# Side-chain edits to a minibinder against a HigA-family antidote protein

The target is a bacterial addiction module antidote protein of the HigA family.

Target sequence: MKKLKPVSPGELLLEEFLKPMAISRYRLAKEIEVPAQRIGDIVAGKRGVSADTDLRLCRFFGLSNGYWLRAQAAHDSELAERALGAQLQRIRPWSARPAPLAPRPKNTSLLRLNRHD

Starting minibinder: SPYSYALKDAEEVKKTKDPEAIKSLIEIAQMLIAAAEKDPTAELVEVLKRYREAAKEVMSAADPEKRRQLEEAIRKMDELIKKYESR

Folding the sequences together gives this model.
């Protein structure tokens, strides 16, 4: 079954920001103080978004920092997954390891305090 | 307004008429046309009128390819403006 192409950060910039707001790539580049060719290359998918460019775009559009980097990571991860395909199946999960825990358990000190004699 | 930069660009290009500004004018006109084809508003139609005027004013300064693009943009903007105002 054919899958939809993932959305690149350049496609996101063009279709969801520049076009609806009628902002040219030239105007955007001027406002965020980067070379115009950088914006063109990002939109065309020829250049990734650096942390520097992410911050500039986020400041200009009023977005949370990292917005473009997260979009890029999602795009790149999906493409890599498709390209790797069966190669990933050869990697055996470490099923004996615990999954990384986002919060650390805090109750360990309570168990120490509740020592029973 | 979402169109404040577009309006500034239209005024700037009429003054400078430089090739990069004309290229930006065409790019923005194409964006405005697409937006108006999807969801025309009174504000957007007024911006289209401003872009039609700017495109006509810079026509003689444009190279032949950009002149062709400006003519096509004017034609499309005319159609959208007329369609909206006849509603």
């Amino acid at each position: 079954m054919k899958k939809l192409k993932p959305v690149s950060p350049g496609e996101l910039l063009l279709e969801e920001f520049l076009k609806p707001m009628a902002i040219s790539r030239y105007r955007l580049a001027k406002e965020i103080e980067v070379p115009a060719q950088r914006i063109g290359d990002i939109v065309a998918g020829k250049r990734g978004v650096s942390a520097d460019t992410d911050l500039r775009l986020c400041r200009f559009f009023g977005l949370s920092n990292g917005y473009w980097l997260r979009a890029q990571a999602a795009h790149d991860s999906e493409l890599a997954e498709r390209a790797l395909g069966a190669q990933l199946q050869r990697i055996r999960p470490w099923s004996a390891r615990p999954a990384p825990l986002a919060p650390r358990p805090k109750n360990t000190s309570l168990l120490r305090l509740n020592r029973h004699d | 307004s979402p169109y404040s930069y577009a309006l500034k660009d239209a005024e700037e290009v009429k003054k400078t008429k430089d090739p990069e500004a004309i290229k930006s004018l065409i790019e923005i006109a194409q964006m405005l046309i697409a937006a108006a084809e999807k969801d025309p508003t009174a504000e957007l139609v007024e911006v289209l009128k401003r872009y039609r005027e700017a495109a006509k004013e810079v026509m003689s300064a444009a190279d032949p390819e950009k002149r062709r693009q400006l003519e096509e943009a004017i034609r499309k903007m005319d159609e959208l403006i007329k369609k909206y105002e006849s509603r």

All structures and outcomes described here are computed predictions, and none has been verified by measurement.

## 1. Mutant E27L

The edit E27L, in helix 2 of the binder, makes predicted affinity fall sharply. In the starting design, the glutamate rests against target S24, forms a salt bridge with target R25 and accepts a hydrogen bond from that arginine's backbone. Leucine can supply neither polar interaction, which probably explains why the mutant cannot be placed reliably on the target. The starting design remains the incumbent, the best design so far.

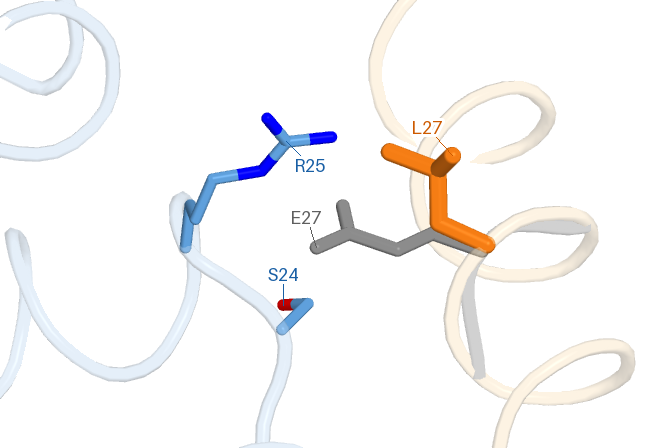
E27L near target S24 and R25, with the mutant laid onto the earlier pose, the old side chain in gray, the new one in orange and target residues in blue. In every panel, a dashed line is a polar contact in that particular model; the description keeps to bonds found in a majority of the models.

## 2. Mutant Y51F

With Y51F, in binder helix 3, the modelled interface improves. Neither the tyrosine nor the phenylalanine makes a persistent contact with the target, so the contacts do not explain the gain. Removing the hydroxyl may suit the binder's own helical packing, although this is conjecture. The mutant becomes the incumbent.

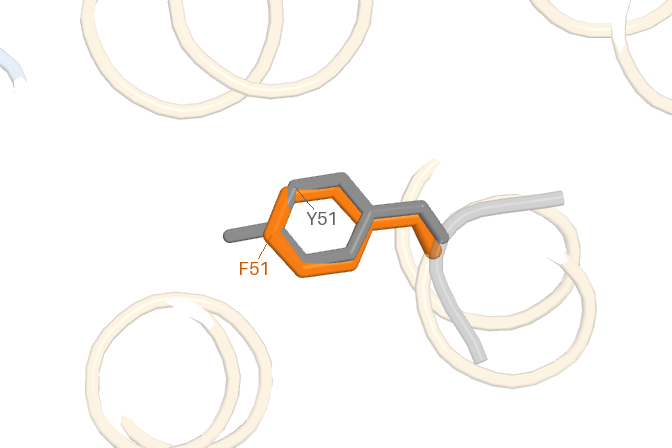
Y51F, with no target residue close enough to be drawn.

## 3. Mutant E12R

Computed binding goes down steeply when binder helix 1 receives E12R. The original glutamate forms salt bridges with target R27 and K30, whereas the mutant has no dependable binding mode. Reversing the charge likely turns attraction to these basic residues into repulsion. E12 is retained.

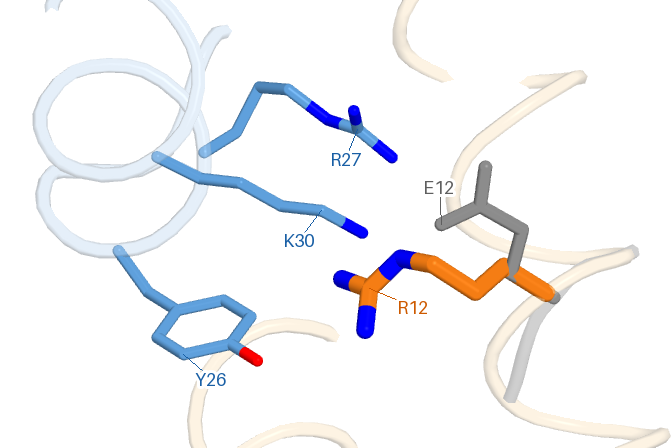
E12R superimposed on the earlier pose, beside target Y26, R27 and K30.

## 4. Mutant E27D

E27D shortens a helix 2 side chain by one methylene and is far inferior by the score. The aspartate keeps the negative charge but sustains none of the glutamate's contacts with target S24 and R25. Elsewhere, binder M31 loses its packing against target I23, and binder K23 comes close to the like-charged target R25. Charge alone therefore seems insufficient at binder position 27, where the carboxylate apparently needs the reach of glutamate. The incumbent stands.

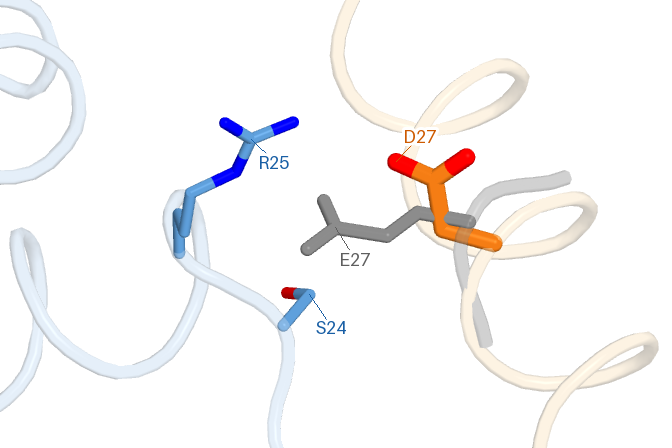
E27D with target S24 and R25.

## 5. Mutant K8E

Predicted affinity is about the same after K8E, a charge reversal in binder helix 1. The lysine forms a salt bridge with target E31 while lying against the positively charged target R27. Glutamate gives up the bridge to E31 and pairs with R27 instead. Because the target presents both charges here, the gain and the loss plausibly cancel. The edit is not carried forward.

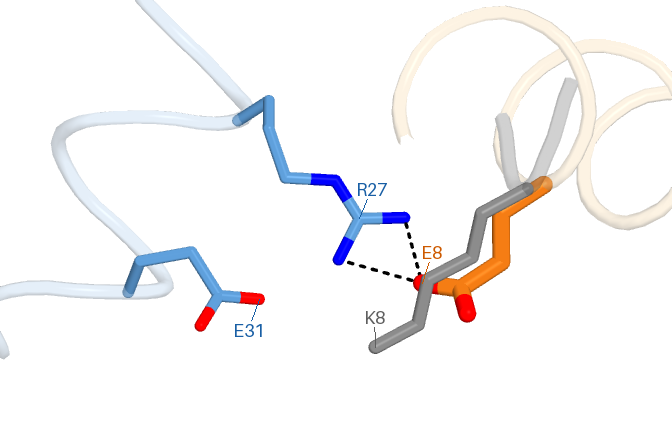
K8E alongside target R27 and E31.

## 6. Mutant Y5N

The helix 1 edit Y5N is computed to be strongly unfavorable. In the incumbent, the binder's tyrosine lies against target I23, R27, E31 and F60, a surface that combines hydrophobic side chains with the aliphatic stems of charged ones. With asparagine, the placement of the binder becomes uncertain. A small polar amide probably cannot cover this surface as an aromatic ring does, and Y5 is kept.

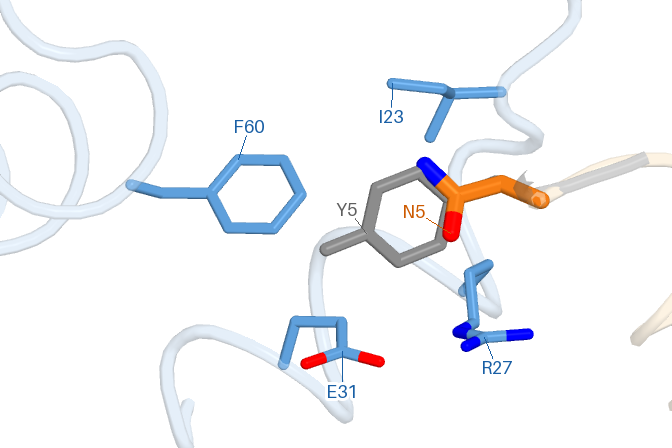
Y5N with target I23, R27, E31 and F60.

## 7. Mutant D9N

The modelled interface deteriorates severely with D9N in binder helix 1. The aspartate sits against target R27 and forms a salt bridge with it, while the asparagine mutant yields no trustworthy complex. These side chains are nearly the same size and shape, which points to the lost negative charge as the likely cause. The incumbent is unchanged.

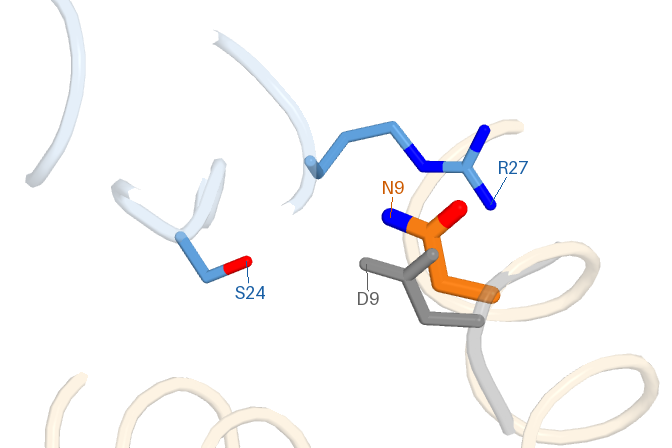
D9N overlaid on the earlier pose, near target S24 and R27.

## 8. Mutant S24D

S24D, in binder helix 2, leaves computed binding essentially level. The binder's serine hydrogen-bonds to the target's own S24 and touches target Y26, and aspartate preserves these interactions. The added charge finds no salt-bridge partner, so the new residue appears to do much the same job as the old one. The incumbent keeps its serine.

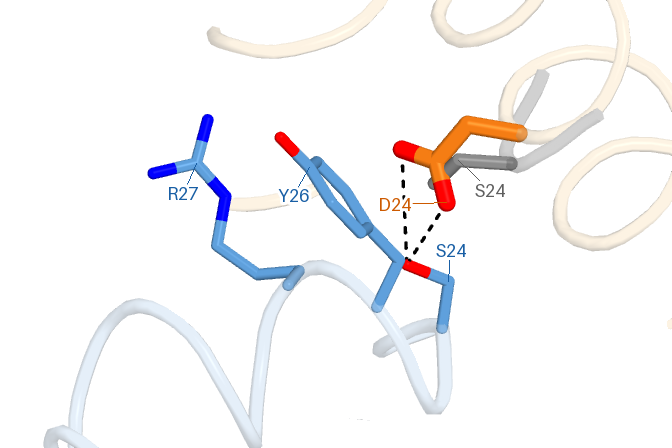
Binder edit S24D with target S24, Y26 and R27.

## 9. Mutant D9Y

Predicted affinity falls a long way with the helix 1 edit D9Y. Tyrosine removes the carboxylate that pairs with target R27, and no well-defined bound arrangement emerges. Aromatic rings can stack against arginine, but nothing suggests that this compensates here. As with D9N, the missing charge is a likely cause, and the extra bulk may add to it. The edit is discarded.

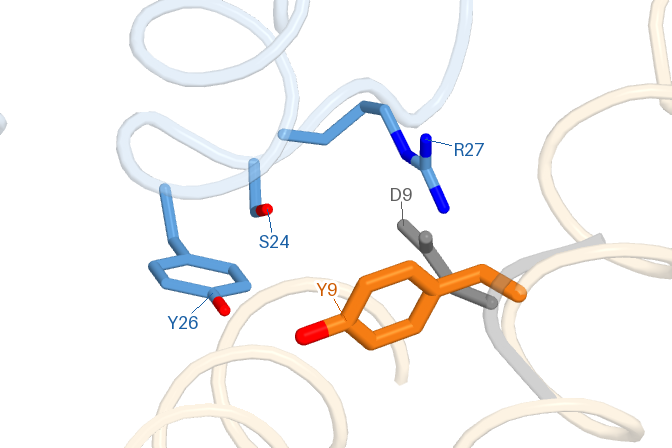
D9Y placed on the earlier pose, with target S24, Y26 and R27.

## 10. Mutant P2R with I28V

This mutant combines P2R, in the binder's N-terminal loop, with I28V in helix 2, and it is superior by the score. Like the proline it replaces, the arginine only grazes target P20 and M21 in this prediction. Valine keeps the isoleucine's packing against target A22 and S24, and binder Y3 gains a contact with target A22.

A freer N-terminus or a slightly smaller side chain at position 28 could each let the binder settle better against the target loop, but neither edit can be credited alone. Both join Y51F in the new incumbent.

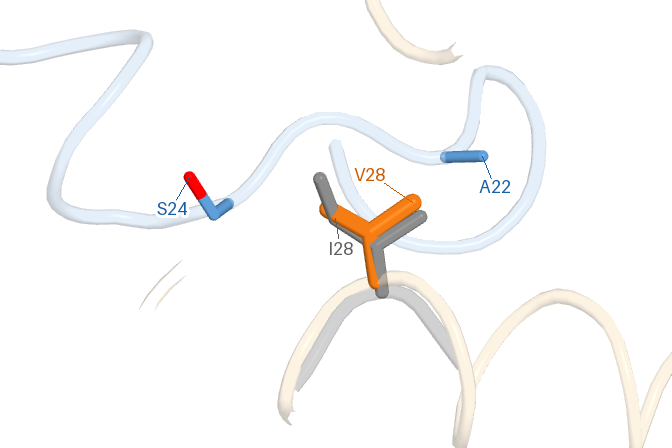
I28V beside target A22 and S24.

## 11. Mutant A6W

A6W, in binder helix 1, sends computed binding far down. The alanine only brushes target A22, whereas tryptophan lies against it and hydrogen-bonds to its backbone. However, the binder shifts on the target. Binder E12 loses its salt bridge to target K30, and target S24 loses both its hydrogen bond with binder S24 and its packing with binder E27. The large indole seems to win local contacts by displacing more valuable ones, so alanine stays.

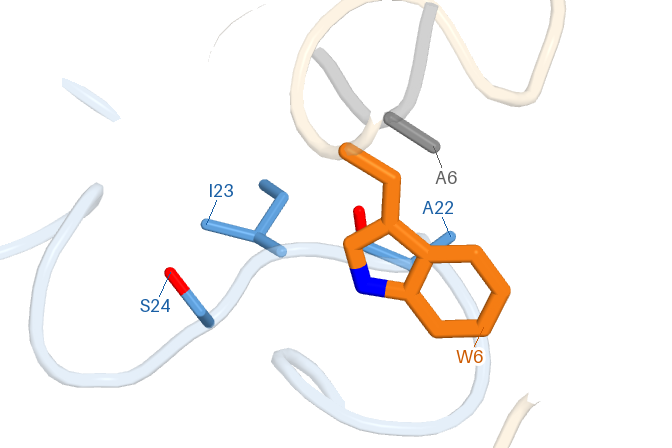
A6W next to target A22, I23 and S24.

## 12. Mutant V28Q

The modelled interface deteriorates greatly with V28Q in binder helix 2. Valine fits against target A22 and S24. Glutamine still touches S24 but exchanges the packing on A22 for a hydrogen bond to its backbone. That bond probably fails to repay the cost of taking a flexible polar side chain out of water and losing a branched nonpolar contact. V28 remains in the incumbent.

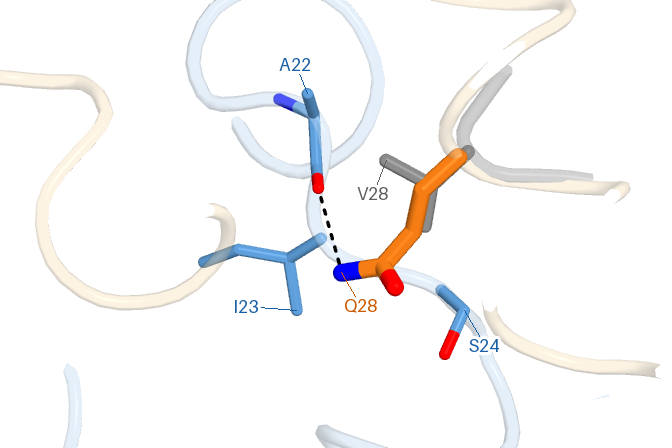
V28Q with target A22, I23 and S24.

## 13. Mutant D9F

D9F, in binder helix 1, is inferior by the score, and by a wide margin. Phenylalanine cannot form the aspartate's salt bridge with target R27, and the mutant has no reliable docked position. An amide, a phenol and a plain aromatic ring have now all fared poorly at this position, and the simplest shared explanation is the absent negative charge. D9 is kept.

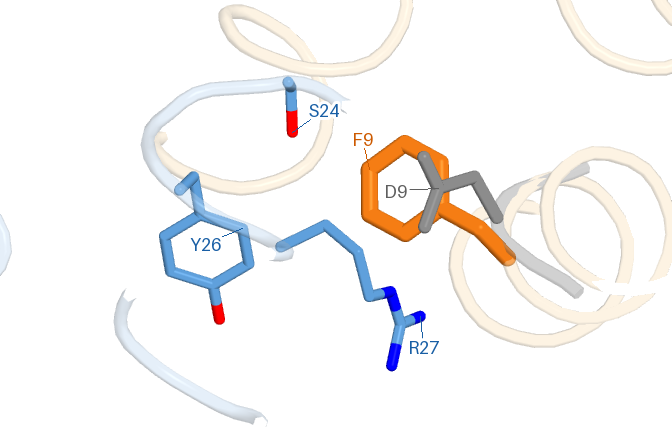
D9F superimposed on the earlier pose, near target S24, Y26 and R27.

## 14. Mutant E12W with V28D

When E12W in helix 1 accompanies V28D in helix 2, predicted affinity falls drastically. The binding geometry is too uncertain for new contacts to be assigned. Tryptophan removes the acid that bridges to target R27 and K30, while aspartate puts a charge where valine meets target A22 and S24. Either could be damaging, in line with E12R and V28Q, but their effects cannot be separated. Neither edit is adopted.

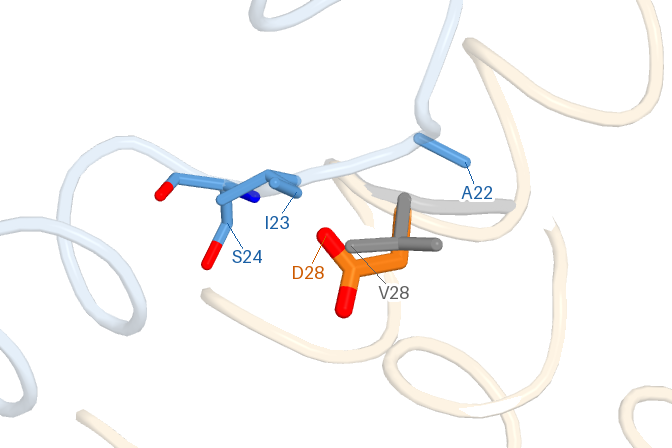
V28D with the mutant laid onto the earlier pose, beside target A22, I23 and S24.

## 15. Mutant S24A

Computed binding goes up with S24A in binder helix 2. Alanine gives up the hydrogen bond to target S24 but stays in contact with target Y26. Binder D9 now hydrogen-bonds to target S24, and binder E12 gains both packing and a hydrogen bond with target Y26.

Serine and aspartate at this position each engage target S24 themselves and perform alike. A small nonpolar residue may free that hydroxyl for binder D9 and let helix 1 fit more closely. S24A is carried into the incumbent.

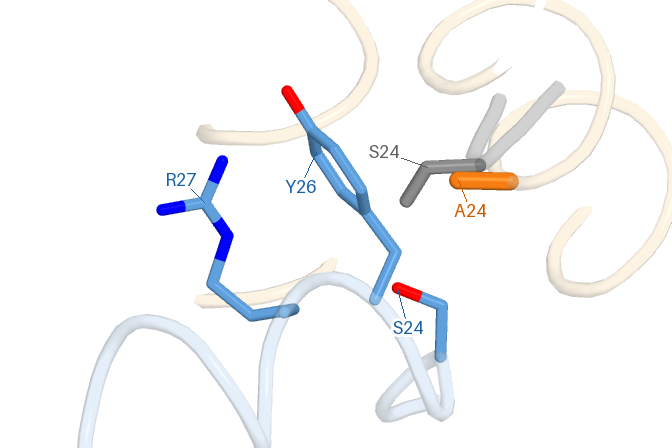
Binder edit S24A with target S24, Y26 and R27.

## 16. Mutant L32W

The helix 2 edit L32W is computed to be highly unfavorable. Tryptophan touches target A22 as leucine does, and binder M31 gains a contact with target S24. The losses appear on helix 1, where binder Y5 parts from target E31 and F60, and binder K8 loses its salt bridge with target E31. As with A6W, extra bulk beside target A22 seems to disturb interactions elsewhere. Leucine is retained.

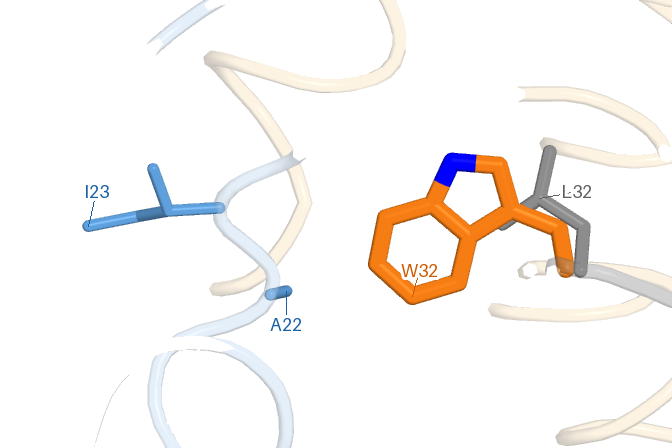
L32W near target A22 and I23, with the old binder laid onto the new pose.

## 17. Mutant E20D

E20D, in binder helix 2, is roughly equivalent to the incumbent by the score. Glutamate and aspartate both rest against target Y26. The contrast with E27D suggests that this packing contact is less sensitive to length than the salt bridge and backbone hydrogen bond made by binder E27. The edit is not taken up.

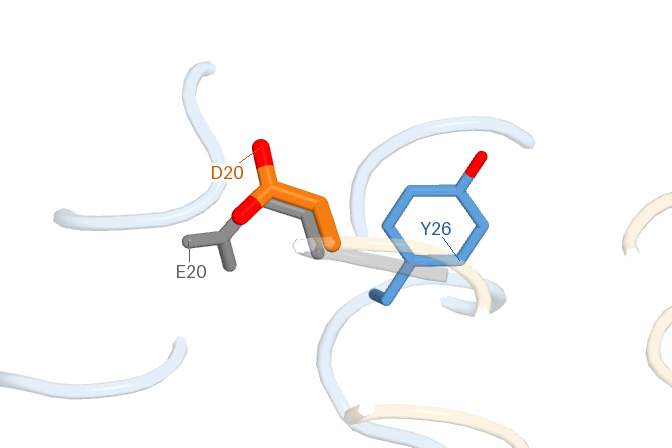
E20D beside target Y26.

## 18. Mutant R2N

Predicted affinity hardly moves with R2N in the binder's N-terminal loop. In the current incumbent, the arginine hydrogen-bonds to the backbone of target P20. Asparagine makes only a glancing contact with target M21, and binder Y3 no longer meets target A22.

The lost contacts therefore appear to contribute little. The earlier gain from P2R with I28V may owe more to the valine or to the removal of proline than to arginine itself. The incumbent keeps R2.

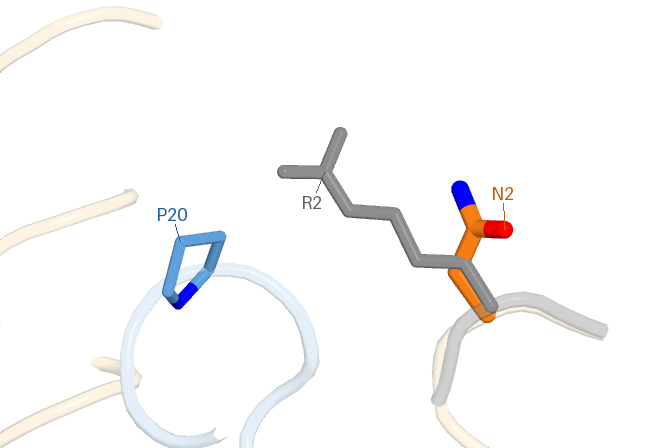
R2N near target P20.

## Final design

The best design carries P2R, S24A, I28V and Y51F. It is far superior to the starting design by the score, and its interface is predicted with confidence.

Final sequence: SRYSYALKDAEEVKKTKDPEAIKALIEVAQMLIAAAEKDPTAELVEVLKRFREAAKEVMSAADPEKRRQLEEAIRKMDELIKKYESR

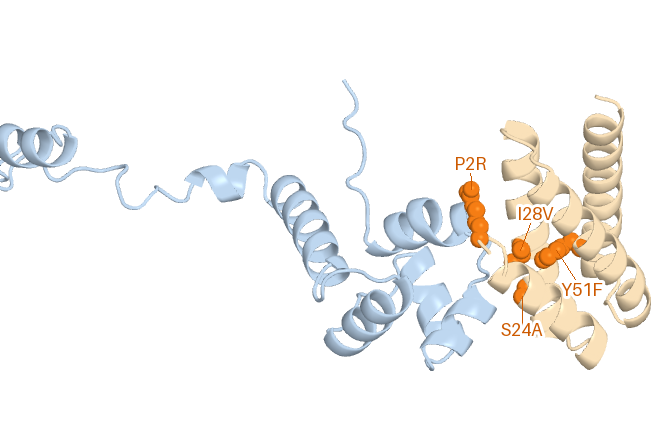
The whole final complex, with the target in pale blue, the binder in pale orange and the side chains that differ from the start as orange spheres.

## What the target wants from a binder

The predictions favor acidic side chains facing the target's basic R25, R27 and K30. Binder D9 pairs with target R27, binder E12 with target R27 and K30, and binder E27 with both the side chain and the backbone of target R25. Position 27 appears to need the length of glutamate as well as its charge.

Next to this charged patch, they favor nonpolar packing. The aromatic binder Y5 covers the surface around target I23 and F60. Binder V28 and L32 meet the target loop at A22, and binder M31, which is never edited, lies along target L18, K19, A22 and I23. At binder position 24, against target Y26, alanine is preferred to serine or aspartate. Away from the interface, phenylalanine is preferred to tyrosine at binder position 51. Binder positions 2, 8 and 20 look more permissive, since R2N, K8E and E20D each leave predicted affinity about the same.

The changes to avoid, by these predictions, are removing or reversing the charge at binder positions 9, 12 and 27, replacing the ring at position 5 with a small polar group, and making position 28 polar. Tryptophan at position 6 or 32 is also disfavored. Around target A22, modelled binding is best served by nonpolar side chains compact enough to leave the surrounding salt bridges and aromatic packing in place.